# Side-chain replacements in an antibody Fv against an anti-sigma factor antagonist

The target was an anti-sigma factor antagonist from Pseudomonadota.

Target sequence: MNALSIGQTRAGNVCIVTLTGRIDSTSASDVMAELTRLISSGEKSILVDLGAVLYLTSAAFRALLVATNEAERRAAKLALCNLAGHVRELFEMGGLLDVFAIHNSRDEALKQLAGPHA

Starting Fv, numbered sequentially along each chain: VH: EVQLLESGGGLVQPGGSLRLSCAASGFTFSSYNMSWVRQAPGKGLEWVSSIRKDGSRTYYADSVKGRFTISRDNSKNTLYLQMNSLRAEDTAVYYCARHAKRRNSYDGPMDVWGQGTTVTVSS VL: QAVLTQPASLSASPGASASLTCTLRSGIDVDLKWIYWYQQKPGSPPQYLLRYFSDSNKQQGSGVPSRFSGSKDASANAGILLISGLQSEDEADYYCMILNNRAYVFGGGTKLTVL

All structures and binding effects were predicted by a model, and experiments might show otherwise.

## CDR-L3 and the nonpolar VL contacts

The first variant replaced R with Y at VL position 102, in CDR-L3. The arginine had formed a salt bridge with target E89 and lain against E89 and M93. Predicted affinity increased, and this became the working design. The tyrosine hydrogen-bonded to target E92 and rested on E92 and M93, while VH R57 picked up a salt bridge to E89 and VL N101 met M93. The ring and hydroxyl probably suited this partly nonpolar, partly acidic surface.

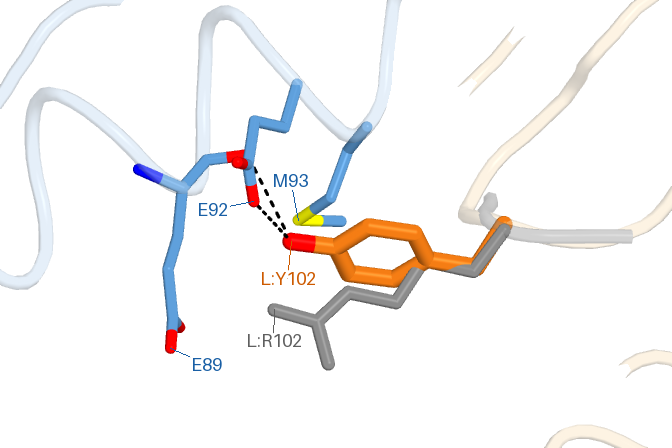
R to Y at VL position 102, with the old side chain gray, the new one orange, and target E89, E92 and M93 blue. These views use one predicted model apiece and draw its polar contacts as dashes; only those that persist from model to model count as bonds in the text.

Next came F to R at VL position 53, in CDR-L2, where the phenylalanine sat against target L65, L96 and V99. The variant scored far below the working design. The arginine only grazed target L65, N69 and V99, and the binding pose shifted. A charged group was probably a poor match for this hydrophobic patch.

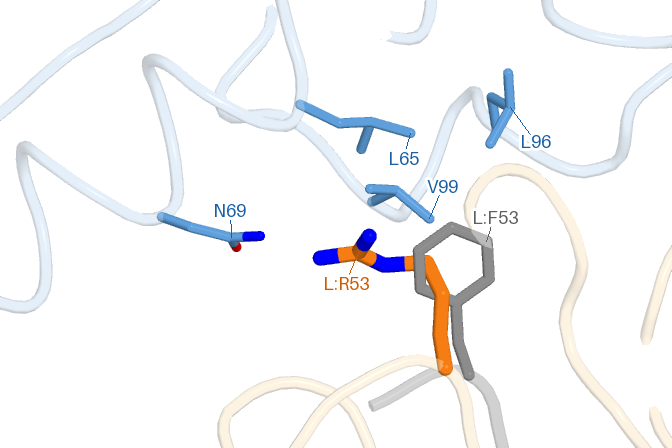
F to R at VL position 53, with target L65, N69, L96 and V99.

Y to L at VL position 102 replaced the tyrosine that contacted target E92 and M93. This variant was predicted to bind worse. Leucine kept the M93 contact but lost E92, and VL N101 no longer lay against M93. Nonpolar contact alone seemed unable to substitute for tyrosine.

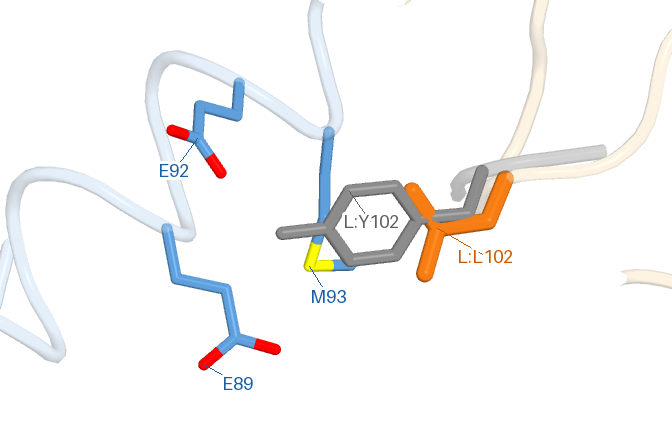
Y to L at VL position 102, with target E89, E92 and M93.

Y to M at VL position 102 exchanged the same ring, on target E92 and M93, for a flexible chain. Predicted affinity decreased. Methionine retained only M93, and VL N101 lost that contact, although VL W34 gained packing against target G95. Flexibility apparently did not make up for losing E92.

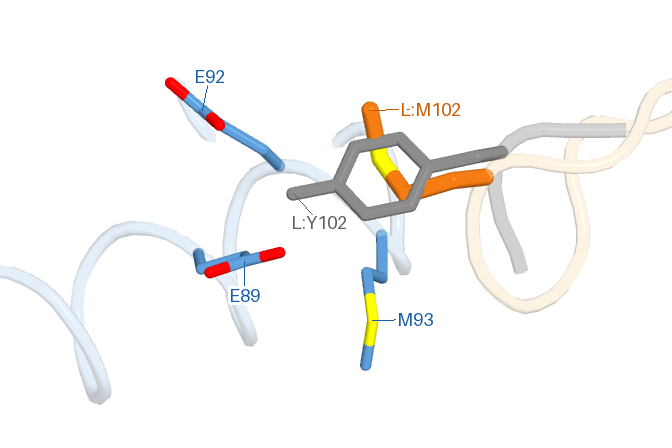
Y to M at VL position 102, with target E89, E92 and M93.

In CDR-L1, L to V at VL position 32 shortened a side chain that touched target S58, F61, R62 and L65. The variant scored below the working design. Valine reached only F61, probably being too short to span this face of the helix. New contacts from VH S105 to target G95, L97 and D98 did not compensate.

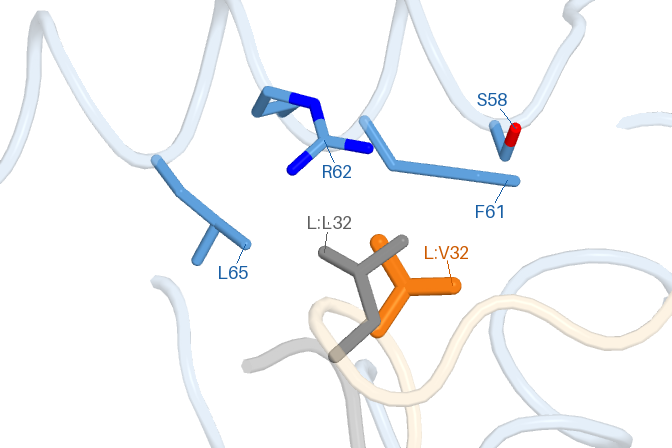
L to V at VL position 32, with target S58, F61, R62 and L65.

N to I at VL position 100 changed a CDR-L3 residue that just brushed target M93. Predicted affinity was essentially unchanged, and the asparagine stayed. Isoleucine touched M93 just as lightly, suggesting that little of its nonpolar surface was buried.

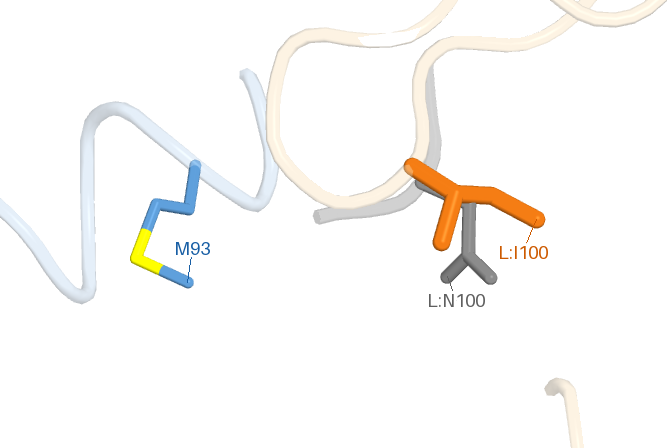
N to I at VL position 100, with target M93.

F to W at VL position 53 enlarged the ring lying on target L65, L96 and V99. The variant was predicted to bind far worse. Tryptophan met the same residues, and VH N104 gained a hydrogen bond to the backbone of target L97, so the contacts did not explain the drop. The larger ring may have fitted the patch poorly.

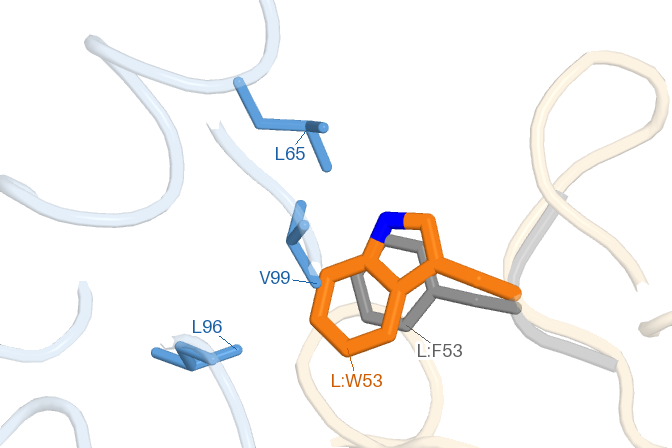
F to W at VL position 53, with target L65, L96 and V99.

Y to I at VL position 102 put a branched side chain where tyrosine had engaged target E92 and M93. It scored below the working design, which kept its tyrosine. Isoleucine held only M93, with the same changes at VL W34 and N101 that methionine had brought. Leucine, methionine and isoleucine all lost E92, pointing to a role for the ring, its hydroxyl or both.

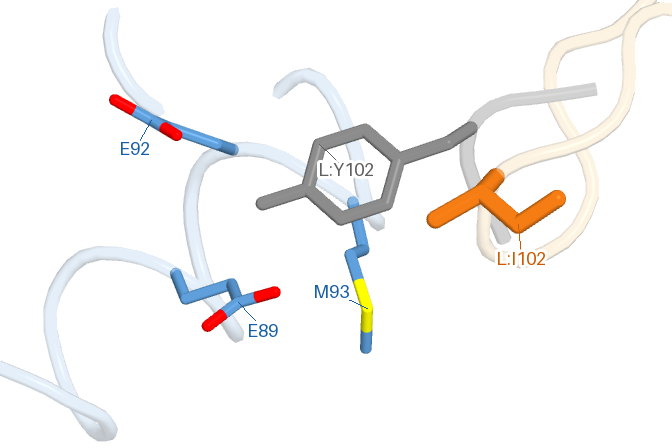
Y to I at VL position 102, with target E89, E92 and M93.

## Polar positions in CDR-L2 and CDR-L1

N to K at VL position 57 replaced a CDR-L2 residue in faint contact with target D98 and V99. Predicted affinity increased, and the lysine entered the working design. It only skimmed target E72 and V99 in this structure, while VL Y102 gained a backbone-to-backbone hydrogen bond with target M93. A positive charge near acidic E72 may have helped.

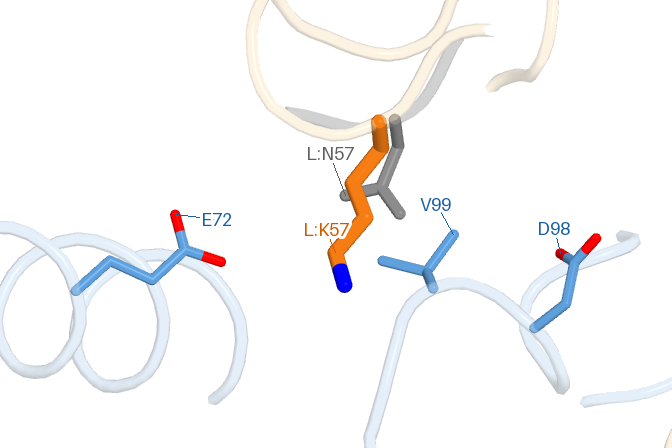
N to K at VL position 57, with target E72, D98 and V99.

In CDR-L1, D to Y at VL position 29 replaced an aspartate that formed a salt bridge with target R62. The variant scored about level with the working design and was not kept. Tyrosine leaned on target S58 instead, perhaps an even trade for the ion pair.

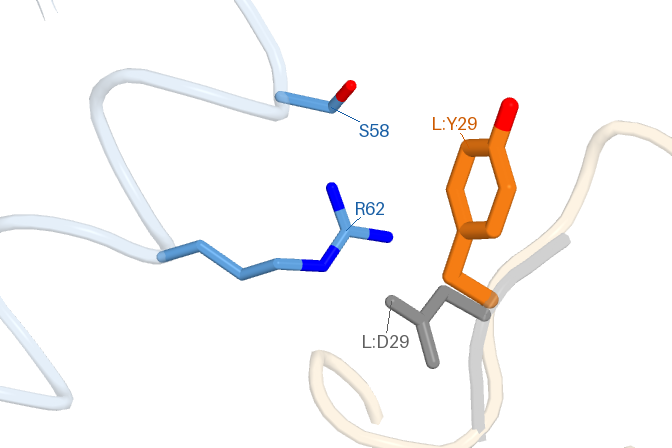
D to Y at VL position 29, with target S58 and R62.

D to G at VL position 31 removed another side chain paired with target R62. Predicted affinity hardly moved, and the aspartate remained. Glycine made only glancing contact with target L65. Neither salt bridge to R62 seemed essential on its own, possibly because either aspartate could serve.

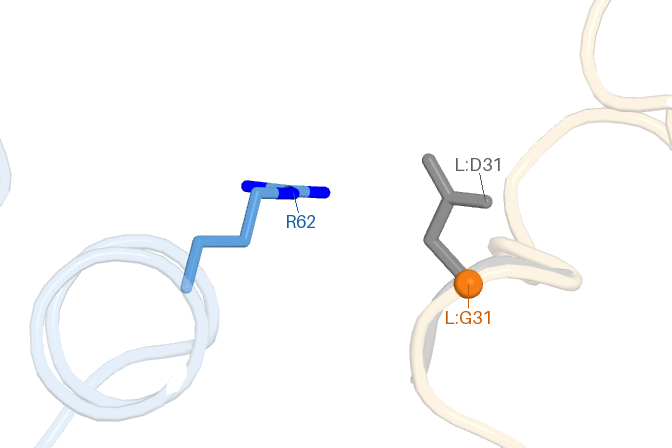
D to G at VL position 31, with target R62.

## CDR-H3 and the surface around target D98

S to L at VH position 105 changed a CDR-H3 serine that lightly touched target L97. The variant was predicted to bind about equally well and was set aside. Leucine settled against target L97 and D98, but the added contact apparently brought no net benefit.

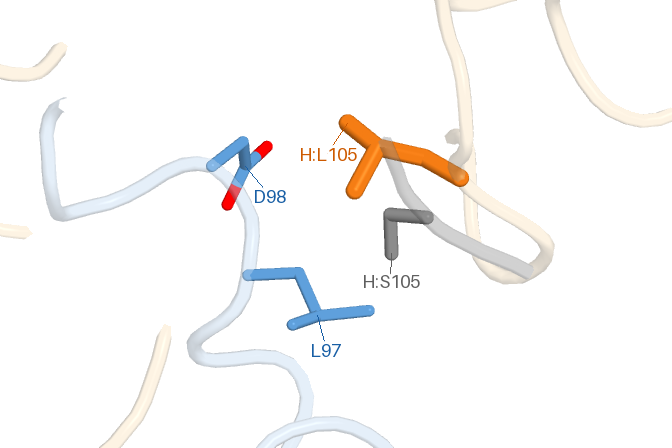
S to L at VH position 105, with target L97 and D98.

The next replacement was D to S at VH position 107. The aspartate had no stable target contact in the working design, though it had lain near target D98 at the start. The variant scored above the working design and took its place. Serine scarcely reached target G95, while VL Y102 gained a hydrogen bond to target E89 and VL N101 lost its packing against target M93. The likely benefit was removal of a negative charge near an acidic surface.

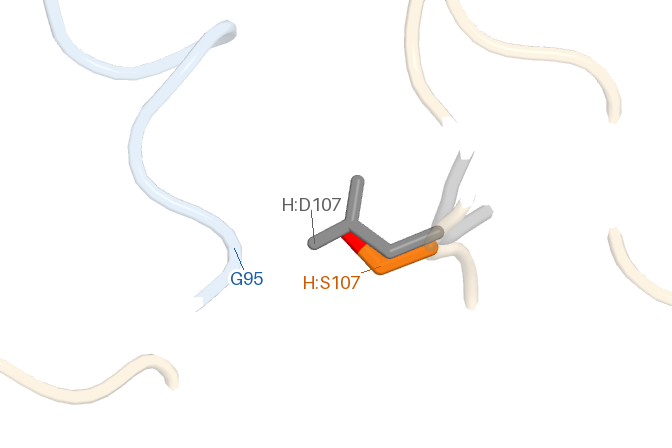
D to S at VH position 107, with target G95.

W to H at VL position 34 altered a CDR-L1 residue that hydrogen-bonded to target D98 and the G95 backbone and covered D98 and V99. Predicted affinity decreased. Histidine preserved the hydrogen bonds but packed only against V99. Elsewhere, VH R102 displaced VL R51 as the salt-bridge partner of D98, VL N101 took over from VL L99 against target M93, and VH N104 lost its bond to target R88. The broad tryptophan ring probably mattered beyond its hydrogen bonding.

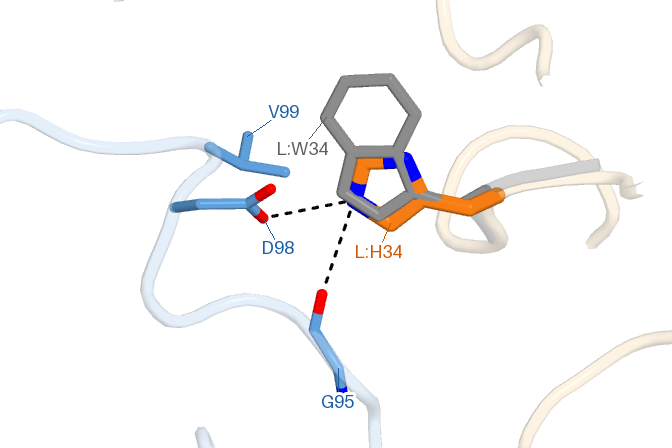
W to H at VL position 34, with target G95, D98 and V99.

K to S at VL position 57 replaced the lysine, which by now formed a salt bridge with target E72 and lay along V99. The variant was predicted to bind worse, so lysine stayed. Serine merely grazed V99, and contacts in CDR-H3 and CDR-L3 rearranged. Like the original asparagine, it probably lacked the reach and charge to engage E72.

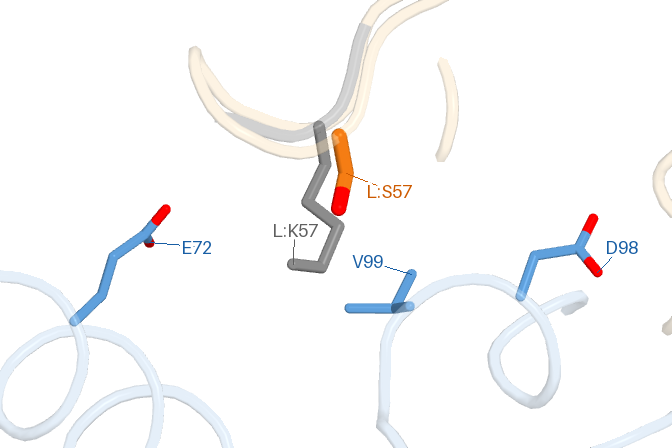
K to S at VL position 57, with target E72, D98 and V99.

N to R at VH position 104 changed a CDR-H3 residue whose backbone hydrogen-bonded to target R88. Predicted affinity stayed about the same, and the replacement was not adopted. Arginine kept that bond and added a hydrogen bond to the backbone of target I102 and a salt bridge with target E108. The cost of ordering and desolvating a long charged side chain may have offset these additions.

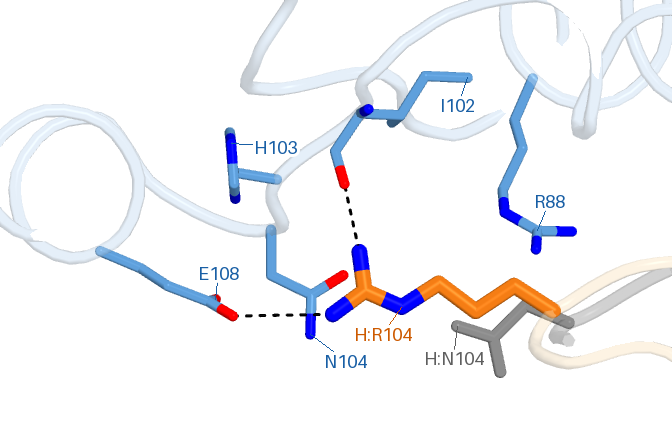
N to R at VH position 104, with target R88, I102, H103, N104 and E108.

## The interface as a whole

The best design combined R to Y at VL position 102, N to K at VL position 57 and D to S at VH position 107. It scored far above the starting design, and its interface was predicted with confidence.

Final sequence: VH: EVQLLESGGGLVQPGGSLRLSCAASGFTFSSYNMSWVRQAPGKGLEWVSSIRKDGSRTYYADSVKGRFTISRDNSKNTLYLQMNSLRAEDTAVYYCARHAKRRNSYSGPMDVWGQGTTVTVSS VL: QAVLTQPASLSASPGASASLTCTLRSGIDVDLKWIYWYQQKPGSPPQYLLRYFSDSKKQQGSGVPSRFSGSKDASANAGILLISGLQSEDEADYYCMILNNYAYVFGGGTKLTVL

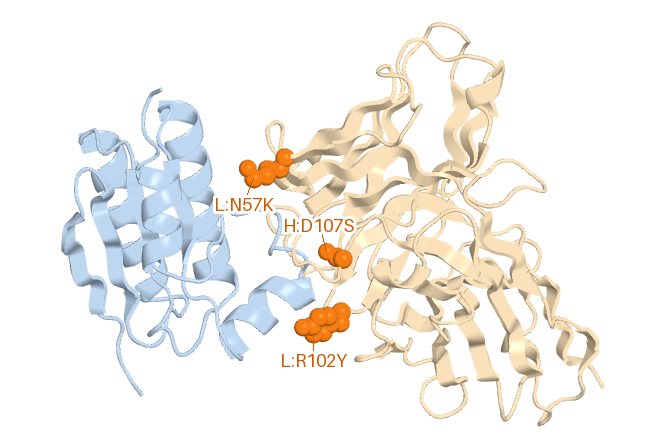
The final complex, with the target pale blue, the Fv pale orange and the side chains that differ from the start as orange spheres.

The predictions favored an interface carried largely by VL side chains of well-matched size: F53 on target L65, L96 and V99; L32 across target S58, F61 and L65; and W34 along target G95, D98 and V99. At VL position 102 they favored tyrosine, which could rest on target M93 while hydrogen-bonding to E89 and E92.

Near the target's acidic residues, they preferred a long, positive side chain at VL position 57 and neutral serine over aspartate at VH position 107. Salt bridges from VH R52, VH R57 and VL R51 to target E92, E89 and D98, respectively, fitted that pattern, although those arginines were never varied.

The changes to avoid, by these predictions, were a charged or larger residue at VL position 53, smaller residues at VL positions 32 and 34, a short neutral one at VL position 57, and aliphatic ones at VL position 102. VL positions 29, 31 and 100 and VH positions 104 and 105 tolerated the replacements tried, but even added contacts there left predicted affinity about the same.